This site posed a problem of charge: a helical surface crowded with carboxylates, broken up by arginines and a few hydrophobic patches. A binder had to cover those patches while finding partners for the polar groups it buried.

The target was a hemerythrin from Pseudomonadota: MIAAWVGGEMALVRWDDKYLVGNPDVDHDHRTLFAMINEFHEAFQESKKRGELIVILRRLVDYSERHFQREEAIMSAAGYPALDEHHAAHEKLFETIFELNDKLESDPAPLDRQTIAFLRTWLSDHVIAQDLKLGAFLREKNGQKLESKPES

The starting design was a 77-residue minibinder that met it with helices 1 and 3: QNKSYSQRYRAYYLDFFKRMAKRFADRVLSSGSSEEDIEYAEAMVEIADFLENNPDISDEEFRELEDLFFYLFLKLQ

Modelled complex:
């Protein structure tokens, strides 16, 4: 029941082919996560109450949990050899978000701008470092299937 | 590993709910709060206690109670 709170115009993360993993559900998830991170950043810049920031972080964690489960299921089904490394990167994100939530809850000091900037860039860095490798692996596996099924 | 994400999510938010419910309950007892605010804080305590005592509920049920908790949280903040 928070849909009515999404009213501010945010800078869209423009999807670029360089970020394309190649799985429609994963690519949709990445756009959604960028939008949630932008919502948090906008709320912070508008000096919204800390409780409102905490609610946005909760939605981000909830969506991230389901996204990571989907992504890792894709990795497992495809036999992706770096699944464990990828899982560890996902766990690190949860730790970072929980630390930010704890700070919002208990520390009256203003948030460090670098901490907020980190959250904003985290997804793009993760996609570049990890998810594009998954995309490349999936494309290579699909190309092998096309080559092994000669058809005219 | 799917249960690991769900378990971490639930463990973190249950701990957060217990801390917030205690903080708001303490505040309404100490500040001469309205009946409405007292009822909201009591509901938050009840939700946290239920979640703690029912670890086997579904993710959907957990999130329904979580949504209600955060609704009350925003009313009291």
């Amino acid at each position: 029941m928070i849909a009515a709170w999404v009213g501010g115009e945010m800078a869209l993360v423009r999807w670029d082919d360089k970020y394309l993993v190649g799985n429609p559900d994963v690519d949709h998830d990445h756009r959604t996560l960028f939008a949630m991170i932008n919502e948090f950043h906008e709320a912070f810049q508008e000096s919204k109450k800390r409780g409102e920031l905490i609610v946005i972080l909760r939605r981000l964690v909830d969506y991230s949990e389901r996204h990571f489960q989907r992504e890792e299921a894709i990795m497992s089904a495809a036999g992706y050899p770096a699944l464990d490394e990828h899982h560890a990167a996902h766990e690190k994100l949860f730790e970072t978000i929980f630390e930010l939530n704890d700070k919002l809850e208990s520390d009256p000091a203003p948030l460090d701008r670098q901490t907020i900037a980190f959250l904003r860039t985290w997804l793009s860095d993760h996609v570049i470092a990890q998810d594009l490798k998954l995309g490349a692996f999936l494309r290579e596996k699909n190309g092998q299937k096309l080559e092994s099924k000669p058809e005219s | 590993q799917n249960k690991s994400y769900s378990q971490r999510y639930r463990a973190y938010y249950l701990d957060f709910f217990k801390r917030m419910a205690k903080r708001f309950a303490d505040r309404v007892l100490s500040s001469g709060s309205s009946e409405e605010d007292i009822e909201y804080a009591e509901a938050m305590v009840e939700i946290a206690d239920f979640l703690e005592n029912n670890p086997d509920i579904s993710d959907e049920e957990f999130r329904e109670l979580e949504d209600l908790f955060f609704y009350l949280f925003l009313k009291l903040q």

All structures and binding outcomes here came from prediction, not measurement.

## Step 1: K3T+R8K+R63K+E66A

K3T+R8K+R63K+E66A on the target: a probable improvement. Binder Lys63 kept the old arginine's salt bridge to target Glu65, lost the one to Asp62, and made a backbone hydrogen bond with Arg58. Ala66 gave up a salt bridge to Arg58, while binder Tyr9 gained hydrogen bonds to Arg58 and Asp62. Lys8 traded its salt bridge with target Glu91 for added packing on Phe94, and Thr3 grazed His87. No single change could take the credit, and all four went into the incumbent.

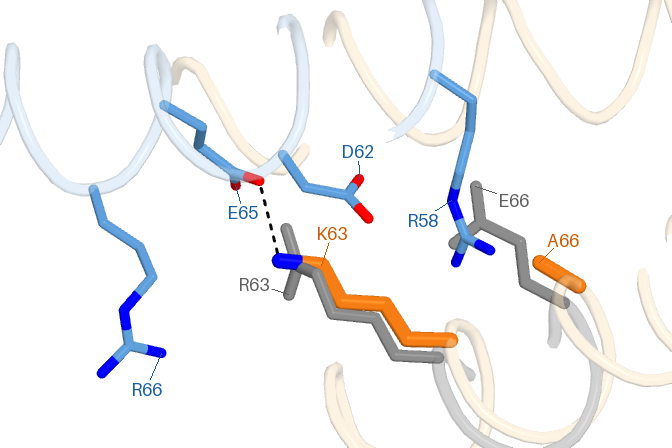
R63K+E66A near target Arg58, Asp62, Glu65 and Arg66, with old side chains gray, new ones orange and target residues blue. Each close-up shows one of several predicted models, with close polar atoms joined by dashes; the description keeps to bonds found in a majority of the models.

## Step 2: S6E

For the S6E variant, predicted affinity declined sharply, and no reliable complex emerged. Binder Ser6 had made a backbone hydrogen bond with target Glu65, so a longer, negative side chain probably brought crowding and repulsion.

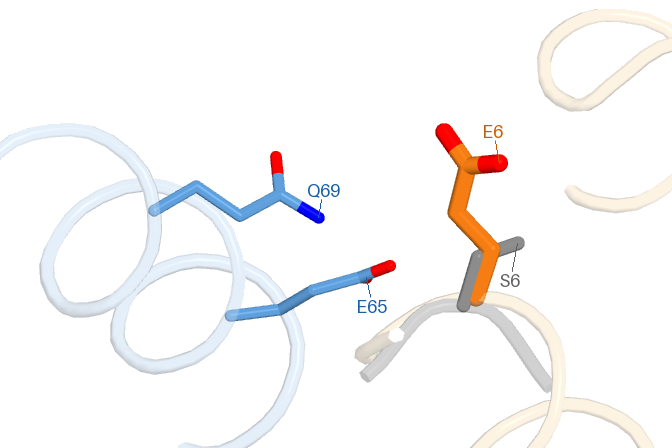
S6E, laid onto the incumbent's pose, near target Glu65 and Gln69.

## Step 3: Y12L+Y13D+M20R+A66Q

With Y12L+Y13D+M20R+A66Q, predicted affinity fell steeply and the docking became uncertain. Binder Tyr12 had packed against and hydrogen-bonded to target Phe98, Asn101 and Asp102, while Tyr13 had covered Arg58 and Val61. Losing both rings was a plausible cause, though inseparable from the other changes.

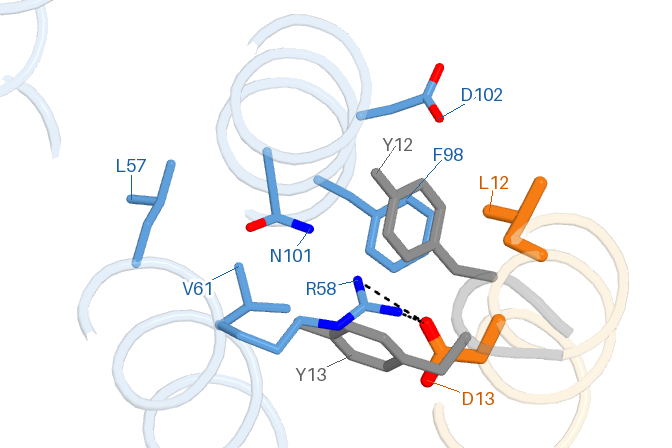
Y12L+Y13D near target Arg58, Val61, Phe98, Asn101 and Asp102.

## Step 4: N2Y+S6T+F16M+A66D

Given N2Y+S6T+F16M+A66D, the variant was expected to bind far less well than the incumbent. Binder Tyr2 reached target Leu83, His87 and Asp84, and Thr6 added a hydrogen bond to Glu65. However, Met16 lost the phenylalanine's contact with target Ile54, and Asp66 paired with Arg58 while sitting near the like-charged Asp62. Binder Tyr9 also lost its hydrogen bonds. The new contacts apparently did not cover these costs.

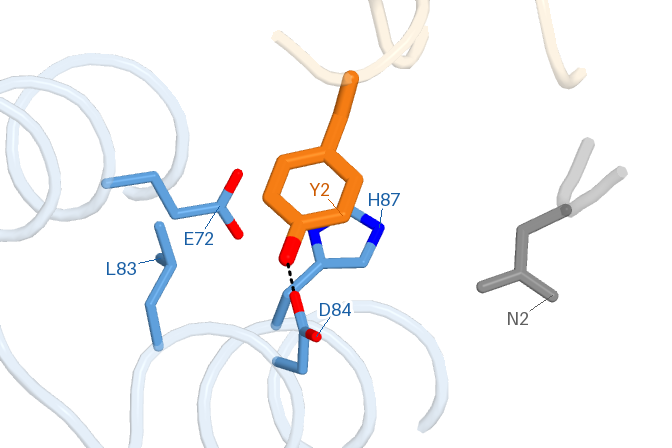
N2Y, with the old binder laid onto the new pose, near target Leu83, Asp84 and His87.

## Step 5: R23M

The predicted consequence of R23M was preserved binding. Binder Arg23 had a salt bridge and a backbone hydrogen bond with target Glu105, whereas methionine made no lasting contact. The pairing seemed dispensable, perhaps because binder Arg19 also served Glu105. The incumbent stayed.

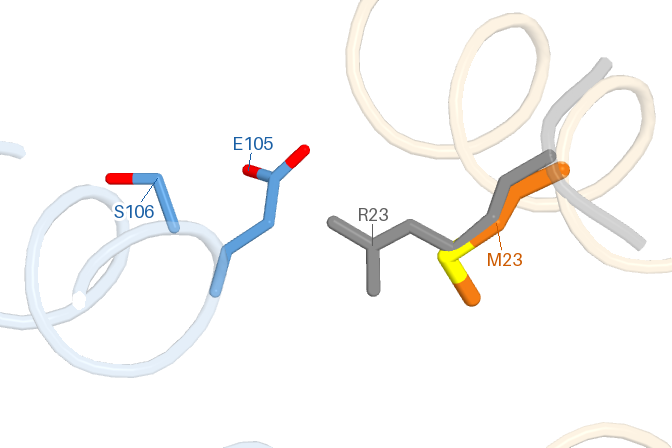
R23M near target Glu105 and Ser106.

## Step 6: Y5F

Y5F on the target: probably a wash. Binder residue 5 lost its hydrogen bonds to target Glu72, His87 and His90, but the ring still packed against them and against Phe68 and Phe94. The ring appeared to matter more than the hydroxyl, although new hydrogen bonds from binder Thr3 and Ser4 may have compensated. Tyr5 was retained.

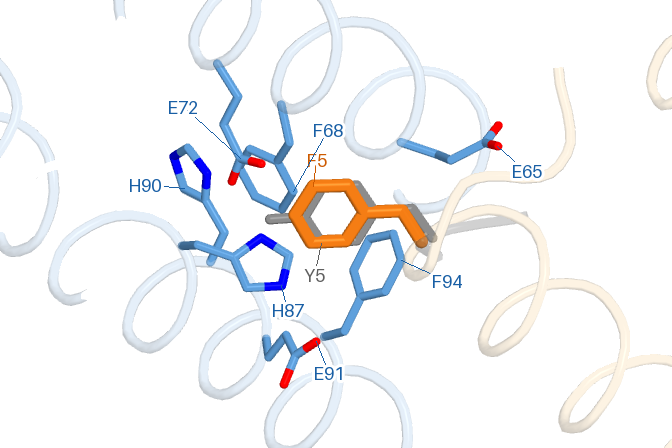
Y5F among target Phe68, Glu72, His87, His90 and Phe94.

## Step 7: Y9F+Y12G+M20G+F70L

For the Y9F+Y12G+M20G+F70L variant, modelled affinity dropped heavily, with no credible binding mode. The changes removed the hydroxyl of binder Tyr9, the whole Tyr12 side chain, and the Phe70 ring that had covered target Val55 and Arg58. The glycines may also have destabilized helix 1.

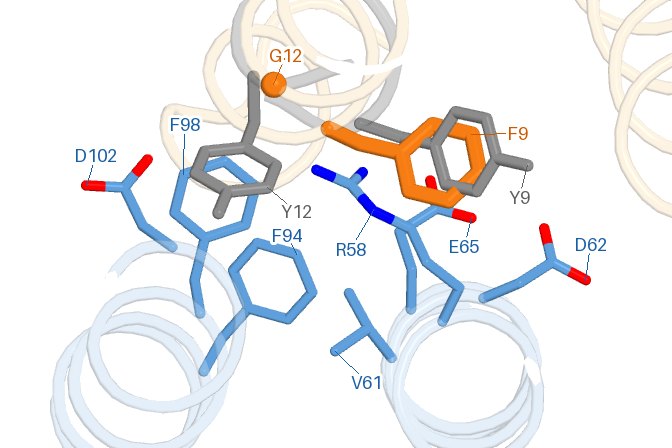
Y9F+Y12G near target Arg58, Asp62, Phe98 and Asp102.

## Step 8: Y5I+F16H+A66T+Q77V

With Y5I+F16H+A66T+Q77V, computed affinity fell a long way. Binder Ile5 still packed in the tyrosine's pocket, but without hydrogen bonds. His16 exchanged packing on target Ile54 for hydrogen bonds to Asp102 and Glu105, and Thr66 bonded to Arg58. Val77 let go of target Lys49 and Gly51, and binder Tyr12 lost its hydrogen bonds to Phe98 and Asp102. The losses were too scattered to blame on one change.

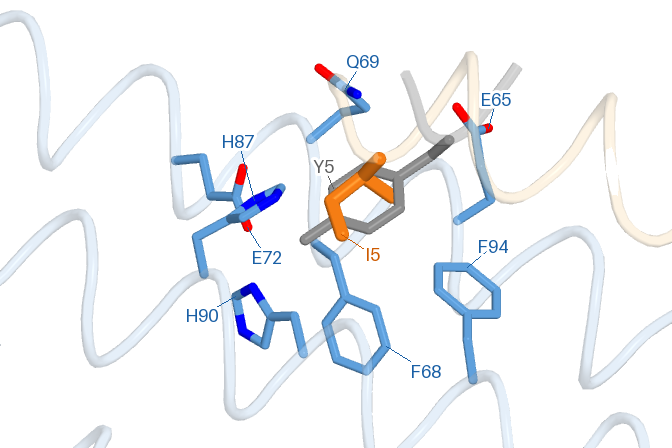
Y5I among target Phe68, Glu72, His87, His90 and Phe94.

## Step 9: K63E

Given K63E, the variant was expected to fall short of the incumbent. Binder Lys63 had paired with target Glu65. Glutamate found a salt bridge to Arg66 instead, but sat close to both Asp62 and Glu65, and that repulsion probably outweighed the gain.

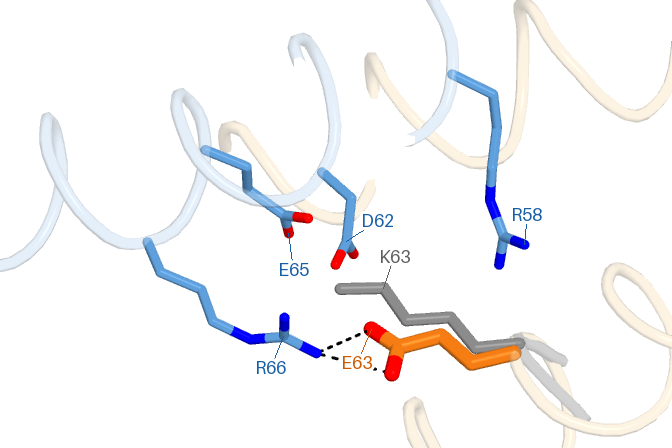
K63E near target Asp62, Glu65 and Arg66.

## Step 10: F73W

The predicted consequence of F73W was weakened binding. Binder Trp73 touched target Gly51 and Ile54, just as phenylalanine had. Nearby, however, binder Phe16 came off Ile54 and Phe70 came off Val55, suggesting that the larger ring disturbed its neighbors' packing.

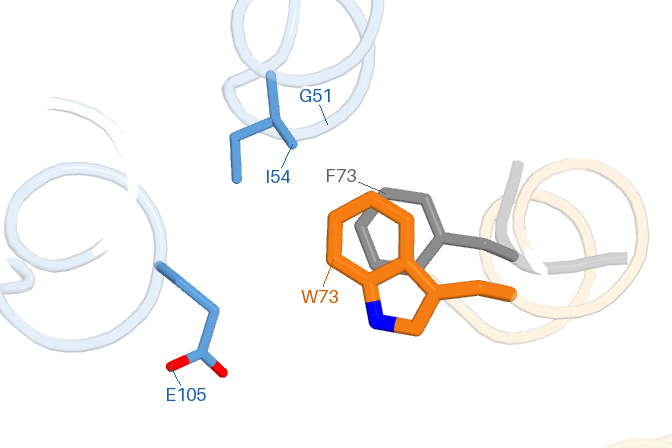
F73W near target Gly51 and Ile54.

## Step 11: Q77M

Q77M on the target: a probable severe impairment, leaving no trustworthy pose. The binder's terminal Gln77 had rested on target Lys49 and Gly51 and hydrogen-bonded to the Gly51 backbone. Methionine lacks the amide for that, though one lost bond hardly explained so large an effect.

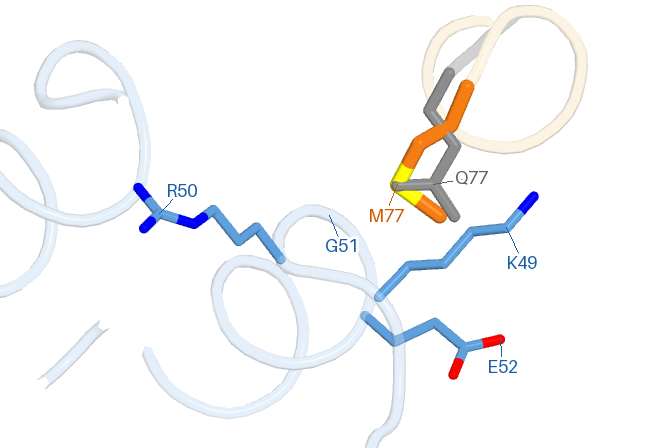
Q77M, laid onto the incumbent's pose, near target Lys49 and Gly51.

## Step 12: Y9K+F16V+R19K+R23F

For the Y9K+F16V+R19K+R23F variant, predicted affinity declined drastically, and the binder could not be placed with confidence. Gone were the rings of binder Tyr9, over target Val61, and Phe16, over Ile54, along with the arginines facing Glu105. Since Arg23 had seemed expendable in step 5, the rings were the likelier suspects.

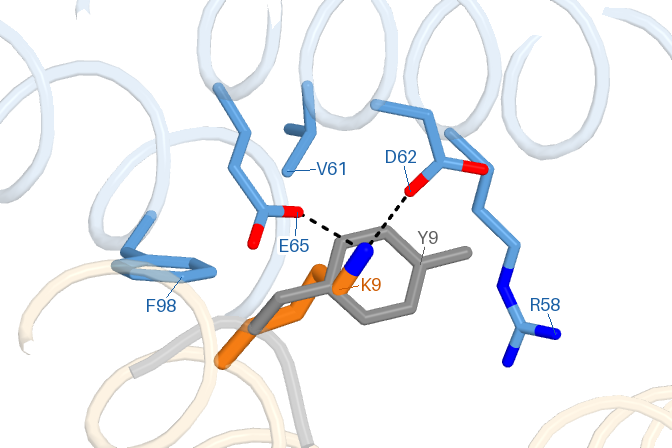
Y9K near target Arg58, Val61, Asp62 and Glu65.

## Step 13: Y12H

With Y12H, modelled affinity fell sharply. Binder His12 still packed on target Phe98 and hydrogen-bonded to Asn101, but lost Asp102 and the Phe98 backbone. Further along helix 1, Phe16, Arg19 and Met20 all shed contacts. The shorter ring apparently could not span the patch that tyrosine had held.

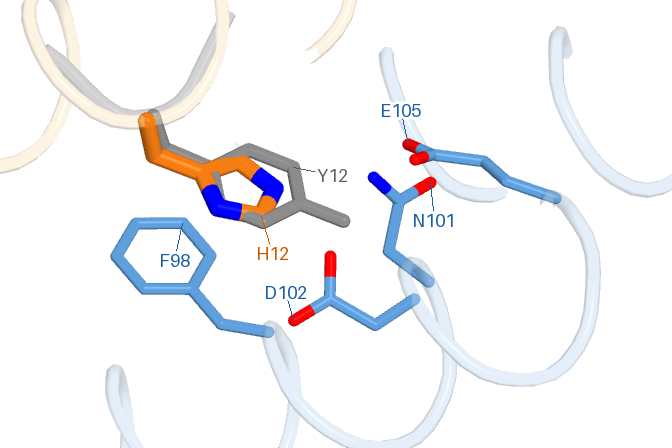
Y12H near target Phe98, Asn101 and Asp102.

## Step 14: K8I+Y12H+Y13K+R23Q

Given K8I+Y12H+Y13K+R23Q, the variant was expected to trail the incumbent badly, and it had no dependable pose. Y12H had been costly alone, and here the binder also lost the Tyr13 ring over target Val61. Lys13 may have put positive charge beside target Arg58 as well.

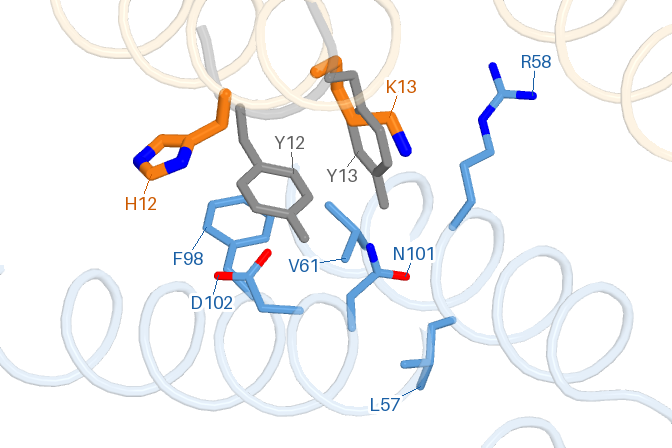
Y12H+Y13K, laid onto the incumbent's pose, near target Arg58, Val61, Phe98 and Asp102.

## Step 15: Y13V

The predicted consequence of Y13V was greatly weakened binding, with no convincing complex. Binder Tyr13 had only packed against target Arg58 and Val61, without hydrogen bonding, yet hydrophobicity alone did not replace it. Valine was probably too short, and it also suits helices less well.

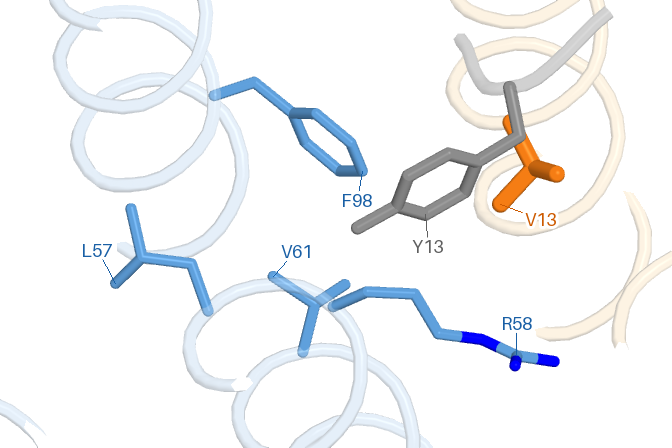
Y13V near target Arg58 and Val61.

## Step 16: M20Q

M20Q on the target: a probable improvement. Binder Met20 had merely leaned on target Glu105, whereas glutamine hydrogen-bonded to it. An amide plausibly suited that carboxylate better, even though binder Arg23 lost Glu105 and Arg19 lost Asp102. This variant became the incumbent.

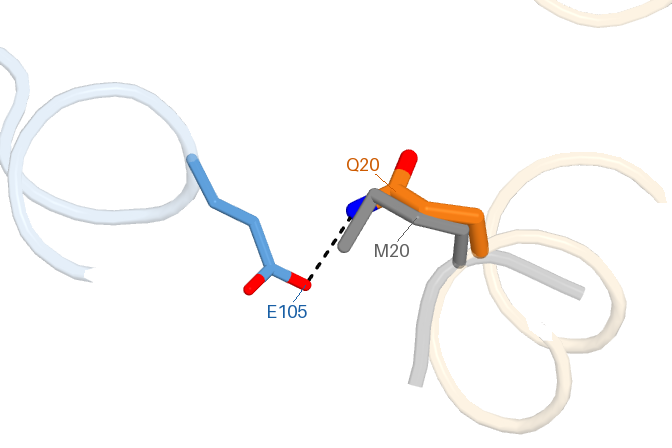
M20Q beside target Glu105.

## Step 17: K22A

For the K22A variant, predicted affinity declined. Neither lysine nor alanine at binder position 22 touched the target consistently, so the contacts offered no explanation. Removing a positive charge from a binder facing an acidic surface was one possibility.

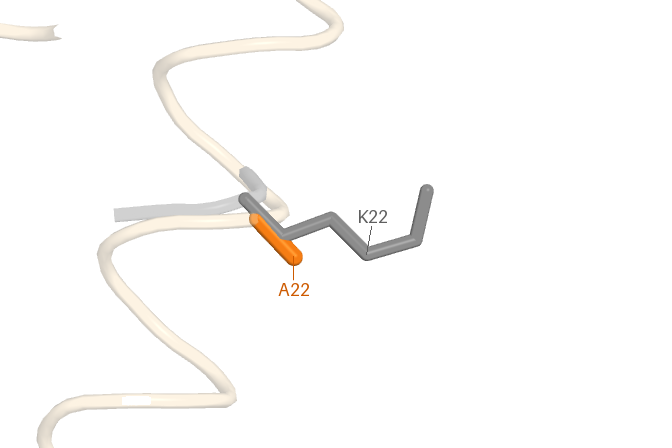
K22A, with no target residue close enough to be drawn.

## What the predictions favored

The best design overall came from step 16, carried K3T+R8K+M20Q+R63K+E66A, and was predicted to bind better than the start: QNTSYSQKYRAYYLDFFKRQAKRFADRVLSSGSSEEDIEYAEAMVEIADFLENNPDISDEEFKELADLFFYLFLKLQ

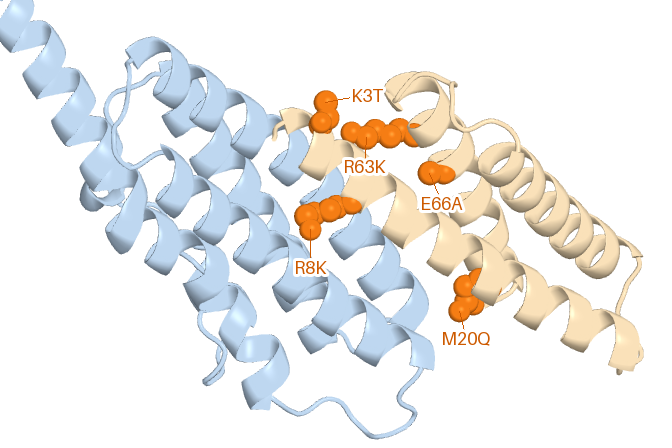
The final complex, with the target pale blue, the binder pale orange and side chains that differ from the start as orange spheres.

The predictions favored an aromatic stripe along binder helix 1. Position 5 accepted tyrosine or phenylalanine against target Phe68, His90 and Phe94. Tyr12, spanning target Phe98, Asn101 and Asp102, and Tyr13, over Arg58 and Val61, had the clearest support from single changes. Tyr9 and Phe16 looked important too, but were only changed alongside other residues.

On the binder's other side, the models favored Phe73 over tryptophan at target Gly51 and Ile54, with Phe70 and Leu74 covering Val55 and Gln77 at the end. Near the target's carboxylates, they favored a small Ser6 and a positive Lys63 by Glu65, and a hydrogen-bonding Gln20 by Glu105. Binder Arg23 was negotiable, while Lys22 was worth keeping.

The things to avoid, by these predictions, were acidic side chains near target Asp62 and Glu65, smaller replacements for binder Tyr12 or Tyr13, extra bulk at position 73, and a hydrophobic residue at position 77.